A minibinder for the tyrosine recombinase XerC

The binder covered a largely helical surface of XerC, a DNA recombinase of the Enterobacteriaceae. That surface combined nonpolar and aromatic side chains with arginines and histidines, and took in neighbouring loops and the start of the target chain.

Target sequence: MVGYLRPEEMKSLLALPNRSISSERKELVILTVLYDTGARVSELCNLKIRDIRFESPSIITLTGKGEKTRHVPIMKNTVLLLKQYLFDLGYADTKNANAPLFINCHHAPYTRKGISYIITKYENRAIESSIHLSDFKITPHIFRHSKAMHLYQAGIDLIYIRDILGHVDISTTEFYAKIDTERKRDALEKAYPEITASTLSDWNDDSDLIDKLSKLV

The starting binder, a helical protein of 63 residues: MDSYYDSYLAEQARQAFLLMIYLATEDYSPEEQREDIEAAERVIREAPPDSTAEEYIEAWNRA

Modelled complex:
Amino acid sequence: MVGYLRPEEMKSLLALPNRSISSERKELVILTVLYDTGARVSELCNLKIRDIRFESPSIITLTGKGEKTRHVPIMKNTVLLLKQYLFDLGYADTKNANAPLFINCHHAPYTRKGISYIITKYENRAIESSIHLSDFKITPHIFRHSKAMHLYQAGIDLIYIRDILGHVDISTTEFYAKIDTERKRDALEKAYPEITASTLSDWNDDSDLIDKLSKLV
Amino acid sequence: MDSYYDSYLAEQARQAFLLMIYLATEDYSPEEQREDIEAAERVIREAPPDSTAEEYIEAWNRA
Repeated sequence: MVGYLRPEEMKSLLALPNRSISSERKELVILTVLYDTGARVSELCNLKIRDIRFESPSIITLTGKGEKTRHVPIMKNTVLLLKQYLFDLGYADTKNANAPLFINCHHAPYTRKGISYIITKYENRAIESSIHLSDFKITPHIFRHSKAMHLYQAGIDLIYIRDILGHVDISTTEFYAKIDTERKRDALEKAYPEITASTLSDWNDDSDLIDKLSKLV
Repeated sequence: MDSYYDSYLAEQARQAFLLMIYLATEDYSPEEQREDIEAAERVIREAPPDSTAEEYIEAWNRA
């Protein structure tokens, strides 16, 4: 079974943490970053303070298998939540750029089970508040699936979606490379005739893609 | 209307569906993942050629 949340359902889930409570602000930041980056849960748990760049364009650097890295743009609201979280942590826990970004009440990195526990907590709160989110269990992978579908529905090219998600299926990437580039370009030019002028930015450009992604809410 | 654009959208929908299957199976063994990708390709062949990604996912979830 392949499940994902609609944008409205994801917004409802991310509205459940109480921002007046510091532990719930931390949980909100965790879930917001999980969604906004489409990170694997292991990549989220391994984030270090040095992996955030707050200056425009704001990005998080994720490290996947084989220590391969990718830079994922993050939305303005995610930046604001991260800044508040780092302020709440204080100097002792942020002075070392190699320290874990997300630490639990024992000053240790979260585990996959810890992240799943947070998600279940807010699923239960949704039920208690009569808020319907889904007919299936929301796991950390559902955040990643949802981000992929939301980017696709927003018109982001699948090549960039795969890059953002750290898609390691070389056969899928090679399949796209085998598609006739001339035919693909012709289809895109016909789809966007008003933007094919000589001043058209290559919409495959990372800067243009980052700007589009920063406008998803 | 423009058959090139319609073909592009139809192929994008199929590739988006395959991406979703890959993401759902990325922790599987390579053989198990390959079997699911092959099953997803059968769903594509059996569905209307103008199906949306959402329609492919619904067909997969019913199977």

All structures and binding effects described here were predicted from modelled interfaces, and none was measured. Each step made one or two swaps in the current lead, the best binder up to that point, and was compared with it.

1. With glutamine in place of the binder's Glu26, the variant showed greatly reduced predicted binding. Glu26 sat in a loop and formed salt bridges with the target's Arg40 and Arg144. Glutamine is similar in size but uncharged, so the loss probably reflected the missing charge. The model could not place this variant reliably, leaving its contacts unknown, and the starting design remained the current lead.

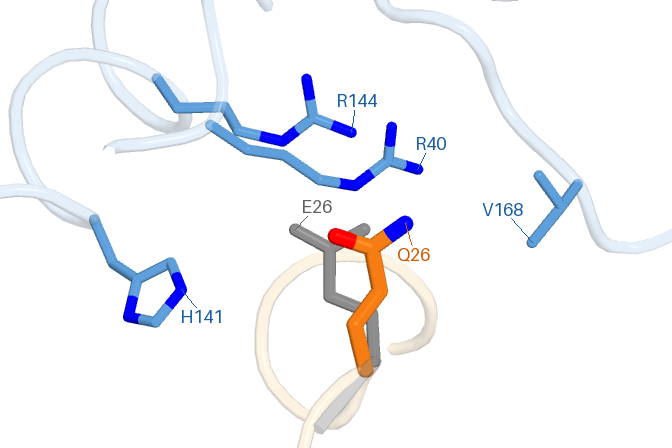
Glutamine in place of Glu26, laid onto the earlier pose near the target's Arg40 and Arg144, with the old side chain gray, the new one orange and target residues blue. Each close-up shows one of several predicted models, with close polar atoms joined by dashes; the text counts only contacts that most of the models share.

2. Valine in place of Ile21, in the binder's first helix, was predicted to bind more tightly than the current lead. Both side chains only grazed the target's Val2, so the contacts did not explain the gain. This variant became the current lead.

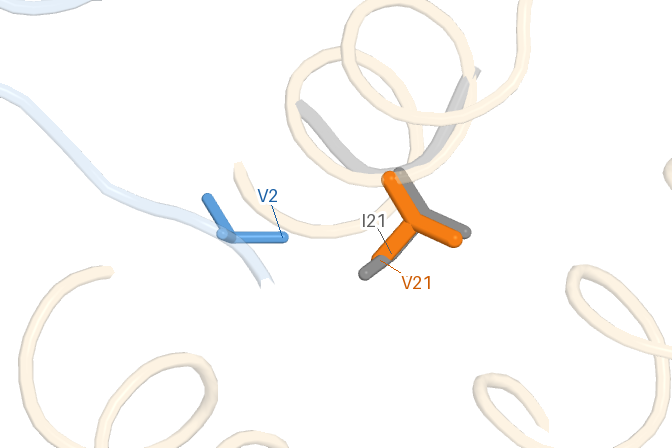
Valine in place of Ile21, with the target's Val2.

3. The model suggested that valine in place of the binder's Leu23 left affinity far lower than before. From the first helix, leucine had rested against the target's Leu165 and made a backbone hydrogen bond to His145. Valine lost both and lay against Arg144, His145 and His167 instead. Elsewhere, the binder's Glu26 gained hydrogen bonds and its Met20 left the target's Tyr4. The shorter, branched side chain perhaps could not reach its nonpolar partner, and the swap was dropped.

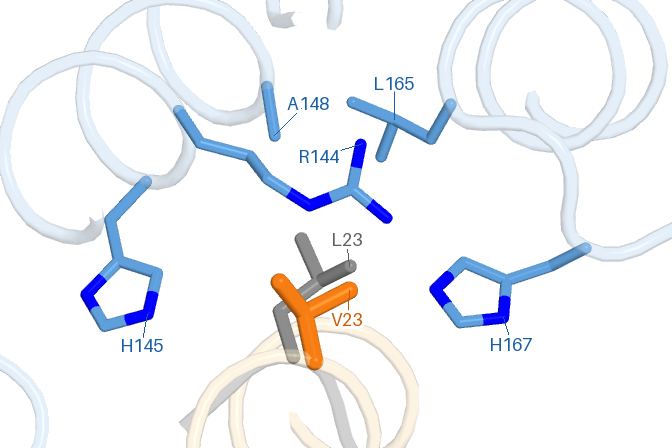
Valine in place of Leu23, with the target's Arg144, His145, Leu165 and His167.

4. All told, the variant with aspartate in place of Glu26 and asparagine in place of Asp27 was expected to bind far more weakly. In this binder loop, the shorter acid kept the salt bridge to the target's Arg40 but lost the one to Arg144. Asp27 had only brushed the target's Arg112, and asparagine found no lasting partner. Reach may have mattered as well as charge at position 26, though the two swaps could not be separated. Neither was kept.

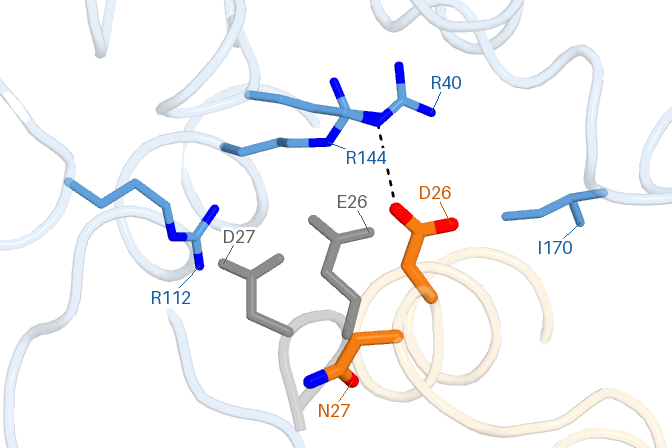
Aspartate in place of Glu26 and asparagine in place of Asp27, with the target's Arg40, Arg112 and Arg144.

5. Methionine in place of Ala16 and glutamine in place of Ala24, both in the binder's first helix, gave essentially unchanged predicted binding. Ala16 had touched the target's Tyr152, whereas methionine also reached Ala148, Met149 and Leu158. Glutamine turned faint contacts with the target's Met1, Val2 and His145 into packing and hydrogen bonds. A fuller interface was not automatically a better one, and the current lead stood.

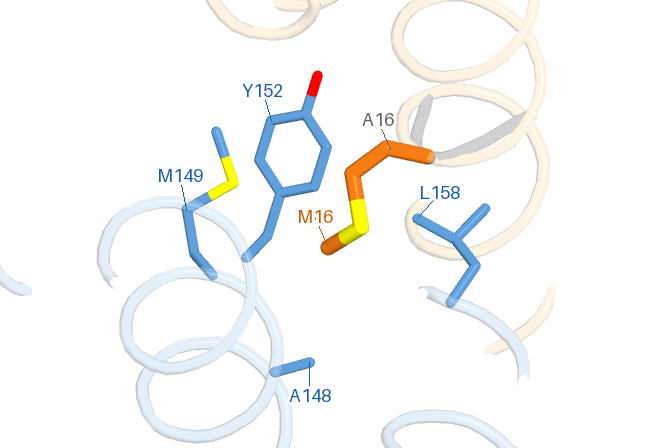
Methionine in place of Ala16, with the target's Ala148, Met149, Tyr152 and Leu158 and the old binder laid onto the new pose.

6. With methionine in place of Gln12 and tryptophan in place of Tyr22, the binder was predicted to hold about as tightly as the current lead. Both positions lay in the first helix. Methionine, like glutamine, only skimmed the target's Tyr152 and Leu158. Tryptophan kept tyrosine's contact with the target's His167 and added Asp169, with no evident benefit. Neither swap was carried forward.

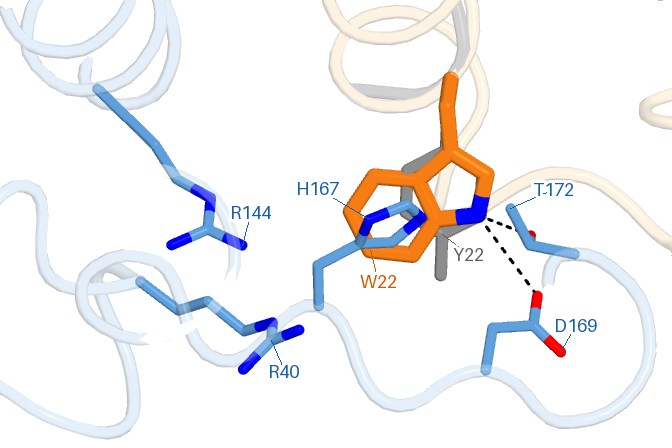
Tryptophan in place of Tyr22, with the target's His167 and Asp169 and the old binder laid onto the new pose.

7. The model suggested that glutamate in place of both Tyr22 and Leu23 in the binder left affinity lower than before. Glu22 traded packing on the target's His167 for a salt bridge with Arg162. Glu23 gave up Leu165 and His145, pairing with Arg144 and hydrogen bonding to His167. Meanwhile, the binder's Glu26 lost its own bridge to Arg144. The new acid may have competed for that arginine while removing a useful nonpolar contact. The pair was set aside.

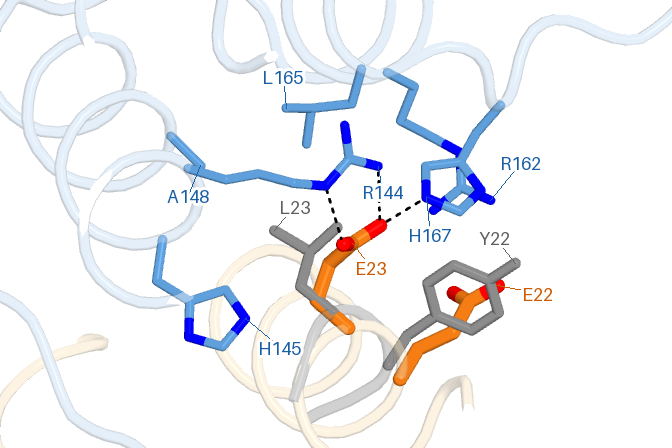
Glutamate in place of Tyr22 and Leu23, with the target's Arg144, Arg162, Leu165 and His167.

8. Overall, glutamate in place of the binder's Tyr22, together with histidine in place of Glu26, gave far weaker modelled binding. Glu22 again bridged to the target's Arg162 and this time hydrogen bonded to His167. Histidine, usually uncharged, lost both of Glu26's salt bridges and hardly met Arg40, and the binder shifted on the target. Given step 1, losing the acid at position 26 was the likelier cause. The current lead was retained.

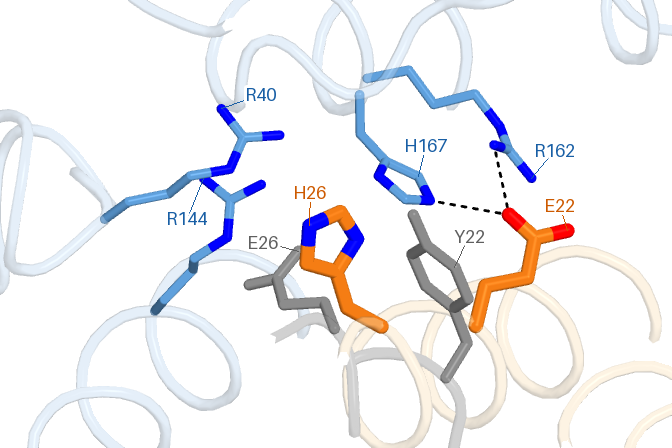
Glutamate in place of Tyr22 and histidine in place of Glu26, with the target's Arg40, Arg144, Arg162 and His167.

9. The variant with alanine in place of the binder's Tyr22 showed about the same predicted binding. Removing the ring left only a faint contact with the target's His167, and the binder's Leu23 lost its backbone hydrogen bond to His145. Neither interaction therefore seemed to contribute much. With nothing gained, tyrosine stayed.

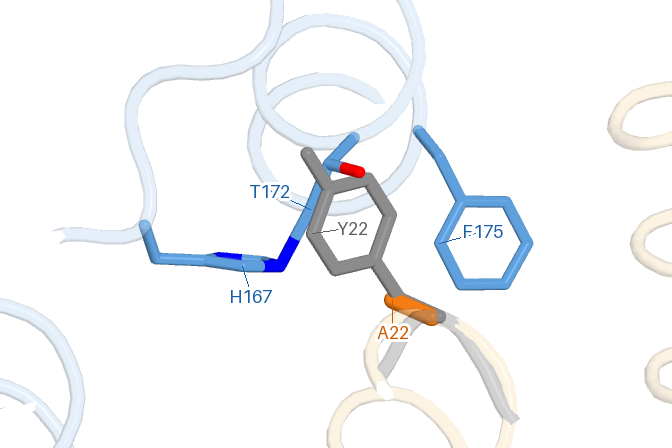
Alanine in place of Tyr22, with the target's His167 and the old binder laid onto the new pose.

10. Phenylalanine in place of Ala53, in the binder's third helix, was predicted to bind much less tightly than the current lead. Alanine's methyl group had sat against the target's Tyr152, where a large ring plausibly had no room. That remained an inference, because no trustworthy arrangement of the complex emerged. The swap was discarded.

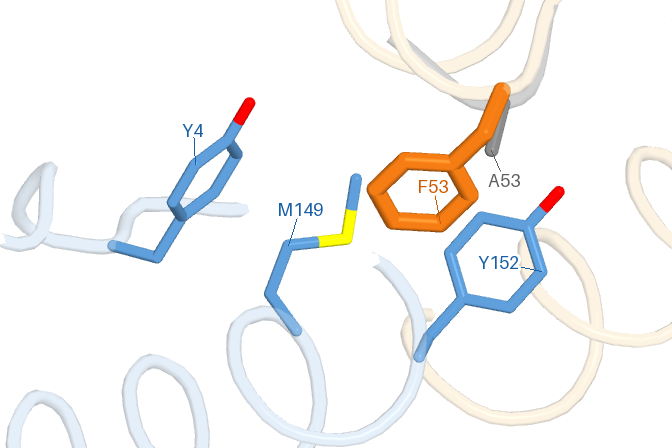
Phenylalanine in place of Ala53, laid onto the earlier pose near the target's Tyr4, Met149 and Tyr152.

11. The model suggested that arginine in place of the binder's Gln12, with phenylalanine in place of Ala16, left affinity higher than before. Where glutamine had made only glancing contact, arginine lay along the target's Tyr152, Gly155 and Leu158 and hydrogen bonded to the backbone of Tyr152 and Ile156. Its long chain and hydrogen-donating tip suited such a mixed surface. Phenylalanine extended alanine's contact with Tyr152 to Ala148, Met149 and Leu158, although the binder's Met20, Leu23 and Ile57 each lost an interaction. Methionine had reached the same patch in step 5 without a gain, so coverage alone seemed insufficient. Neither swap could be credited separately, and both entered the current lead.

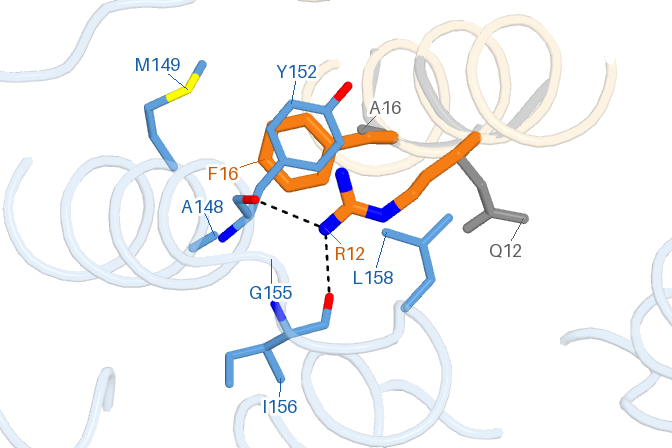
Arginine in place of Gln12 and phenylalanine in place of Ala16, with the target's Met149, Tyr152, Ile156 and Leu158 and the old binder laid onto the new pose.

12. On balance, the binder with glycine in place of Ala24 and aspartate in place of Asn61 was expected to bind more weakly. Glycine exchanged alanine's faint contacts for a backbone hydrogen bond to the target's His145. In the third helix, aspartate preserved asparagine's packing on the target's Met1 and hydrogen bond to the Val2 backbone. The binder shifted, however, and its Asp27 lost a hydrogen bond to the target's His141. Glycine may have loosened the first helix, but the cause was not isolated. Both swaps were dropped.

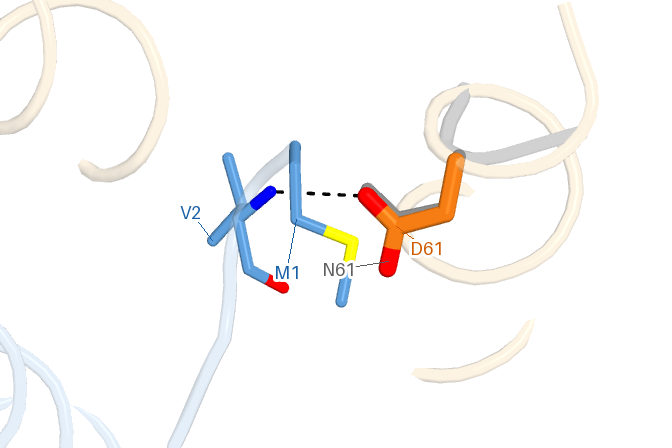
Aspartate in place of Asn61, with the target's Met1 and Val2.

13. Tryptophan in place of the binder's Glu11 gave no appreciable change in predicted binding. From the first helix, glutamate had made no persistent contact, while the large ring reached the target's Ile179. This peripheral contact apparently added little, and the current lead stood.

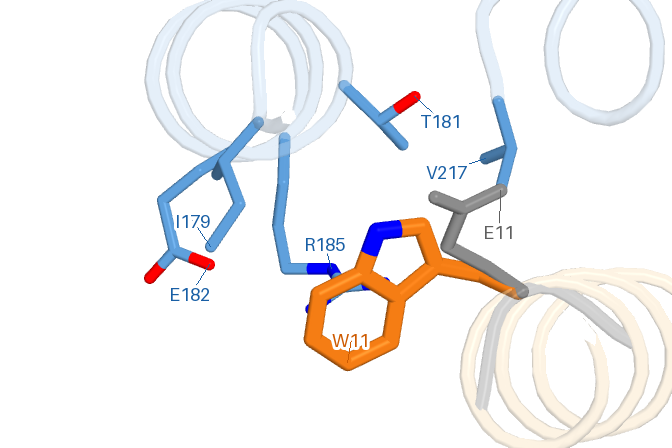
Tryptophan in place of Glu11, with the target's Ile179 and the old binder laid onto the new pose.

14. With methionine in place of Trp60, in the third helix, the binder was predicted to bind about as tightly as the current lead. Tryptophan had leaned on the target's Val2, whereas methionine had no stable target contact. The binder's Met20 regained the target's Tyr4, so either that compensated or the ring's contact was dispensable. Tryptophan was kept.

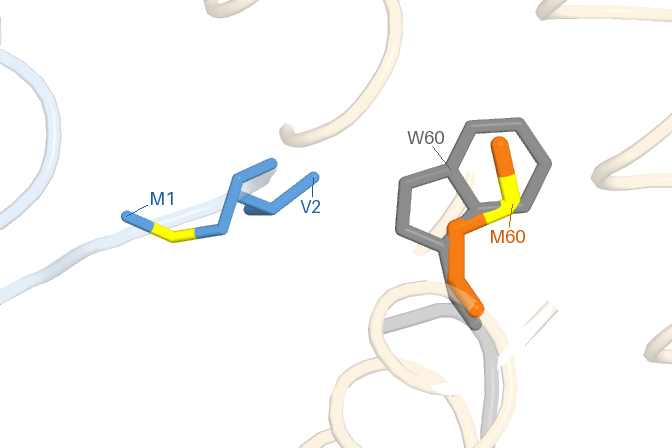
Methionine in place of Trp60, with the target's Met1 and Val2.

15. The model suggested that serine in place of the binder's Tyr4 and tryptophan in place of its Arg12 left affinity lower than before. Neither residue at binder position 4 engaged the target steadily. Tryptophan lay against the target's Tyr152, Asp157 and Leu158 but lacked arginine's hydrogen bonds to the backbone, and the binder shifted. Losing those bonds was a plausible cause, though an indirect effect of serine could not be excluded. Neither swap was kept.

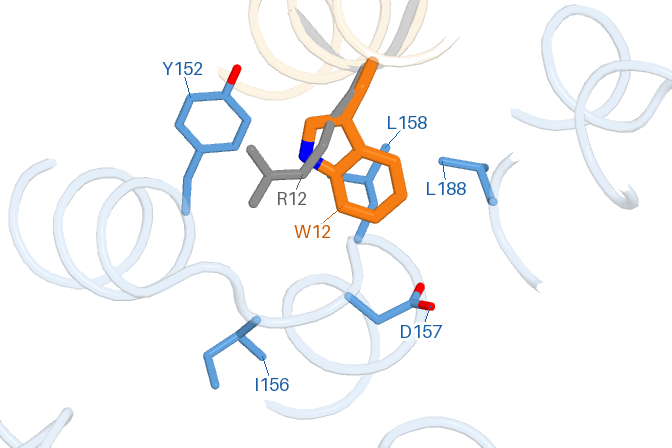
Tryptophan in place of Arg12, with the target's Tyr152, Asp157 and Leu158 and the old binder laid onto the new pose.

The best design overall came from step 11, with arginine in place of Gln12, phenylalanine in place of Ala16 and valine in place of Ile21. Its interface was modelled with confidence, and it was predicted to bind better than the starting design.

Final sequence: MDSYYDSYLAERARQFFLLMVYLATEDYSPEEQREDIEAAERVIREAPPDSTAEEYIEAWNRA

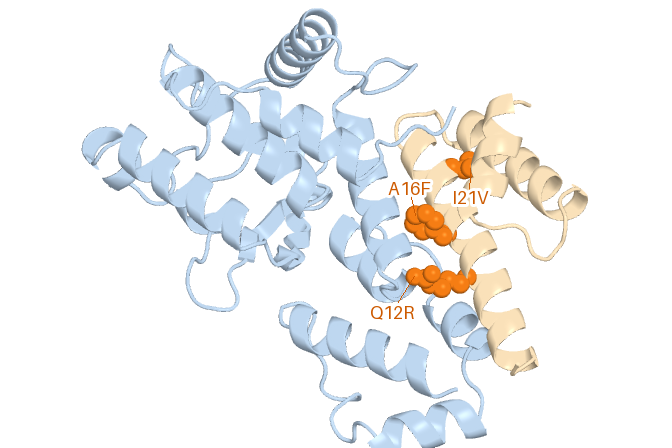
The whole final complex, with the target pale blue, the binder pale orange and the side chains that differ from the start as orange spheres.

For this target, the predictions favored glutamate at binder position 26, charged and long enough to meet both Arg40 and Arg144 of XerC. They favored leucine at 23 against the target's Leu165, and a small residue at 53 against its Tyr152. Arginine at 12 and phenylalanine at 16 were favored as a pair, supplying hydrogen bonds to the target backbone and nonpolar packing around Tyr152 and Leu158. Valine was preferred at 21 for unclear reasons. The binder's Leu19, Met20, Glu54 and Ile57 also lined the interface but were never varied, while positions 11, 22 and 60 tolerated some substitution. The predictions argued against neutralizing or shortening Glu26, placing valine or an acid at 23, crowding position 53, and adding new contacts at the expense of the established ones.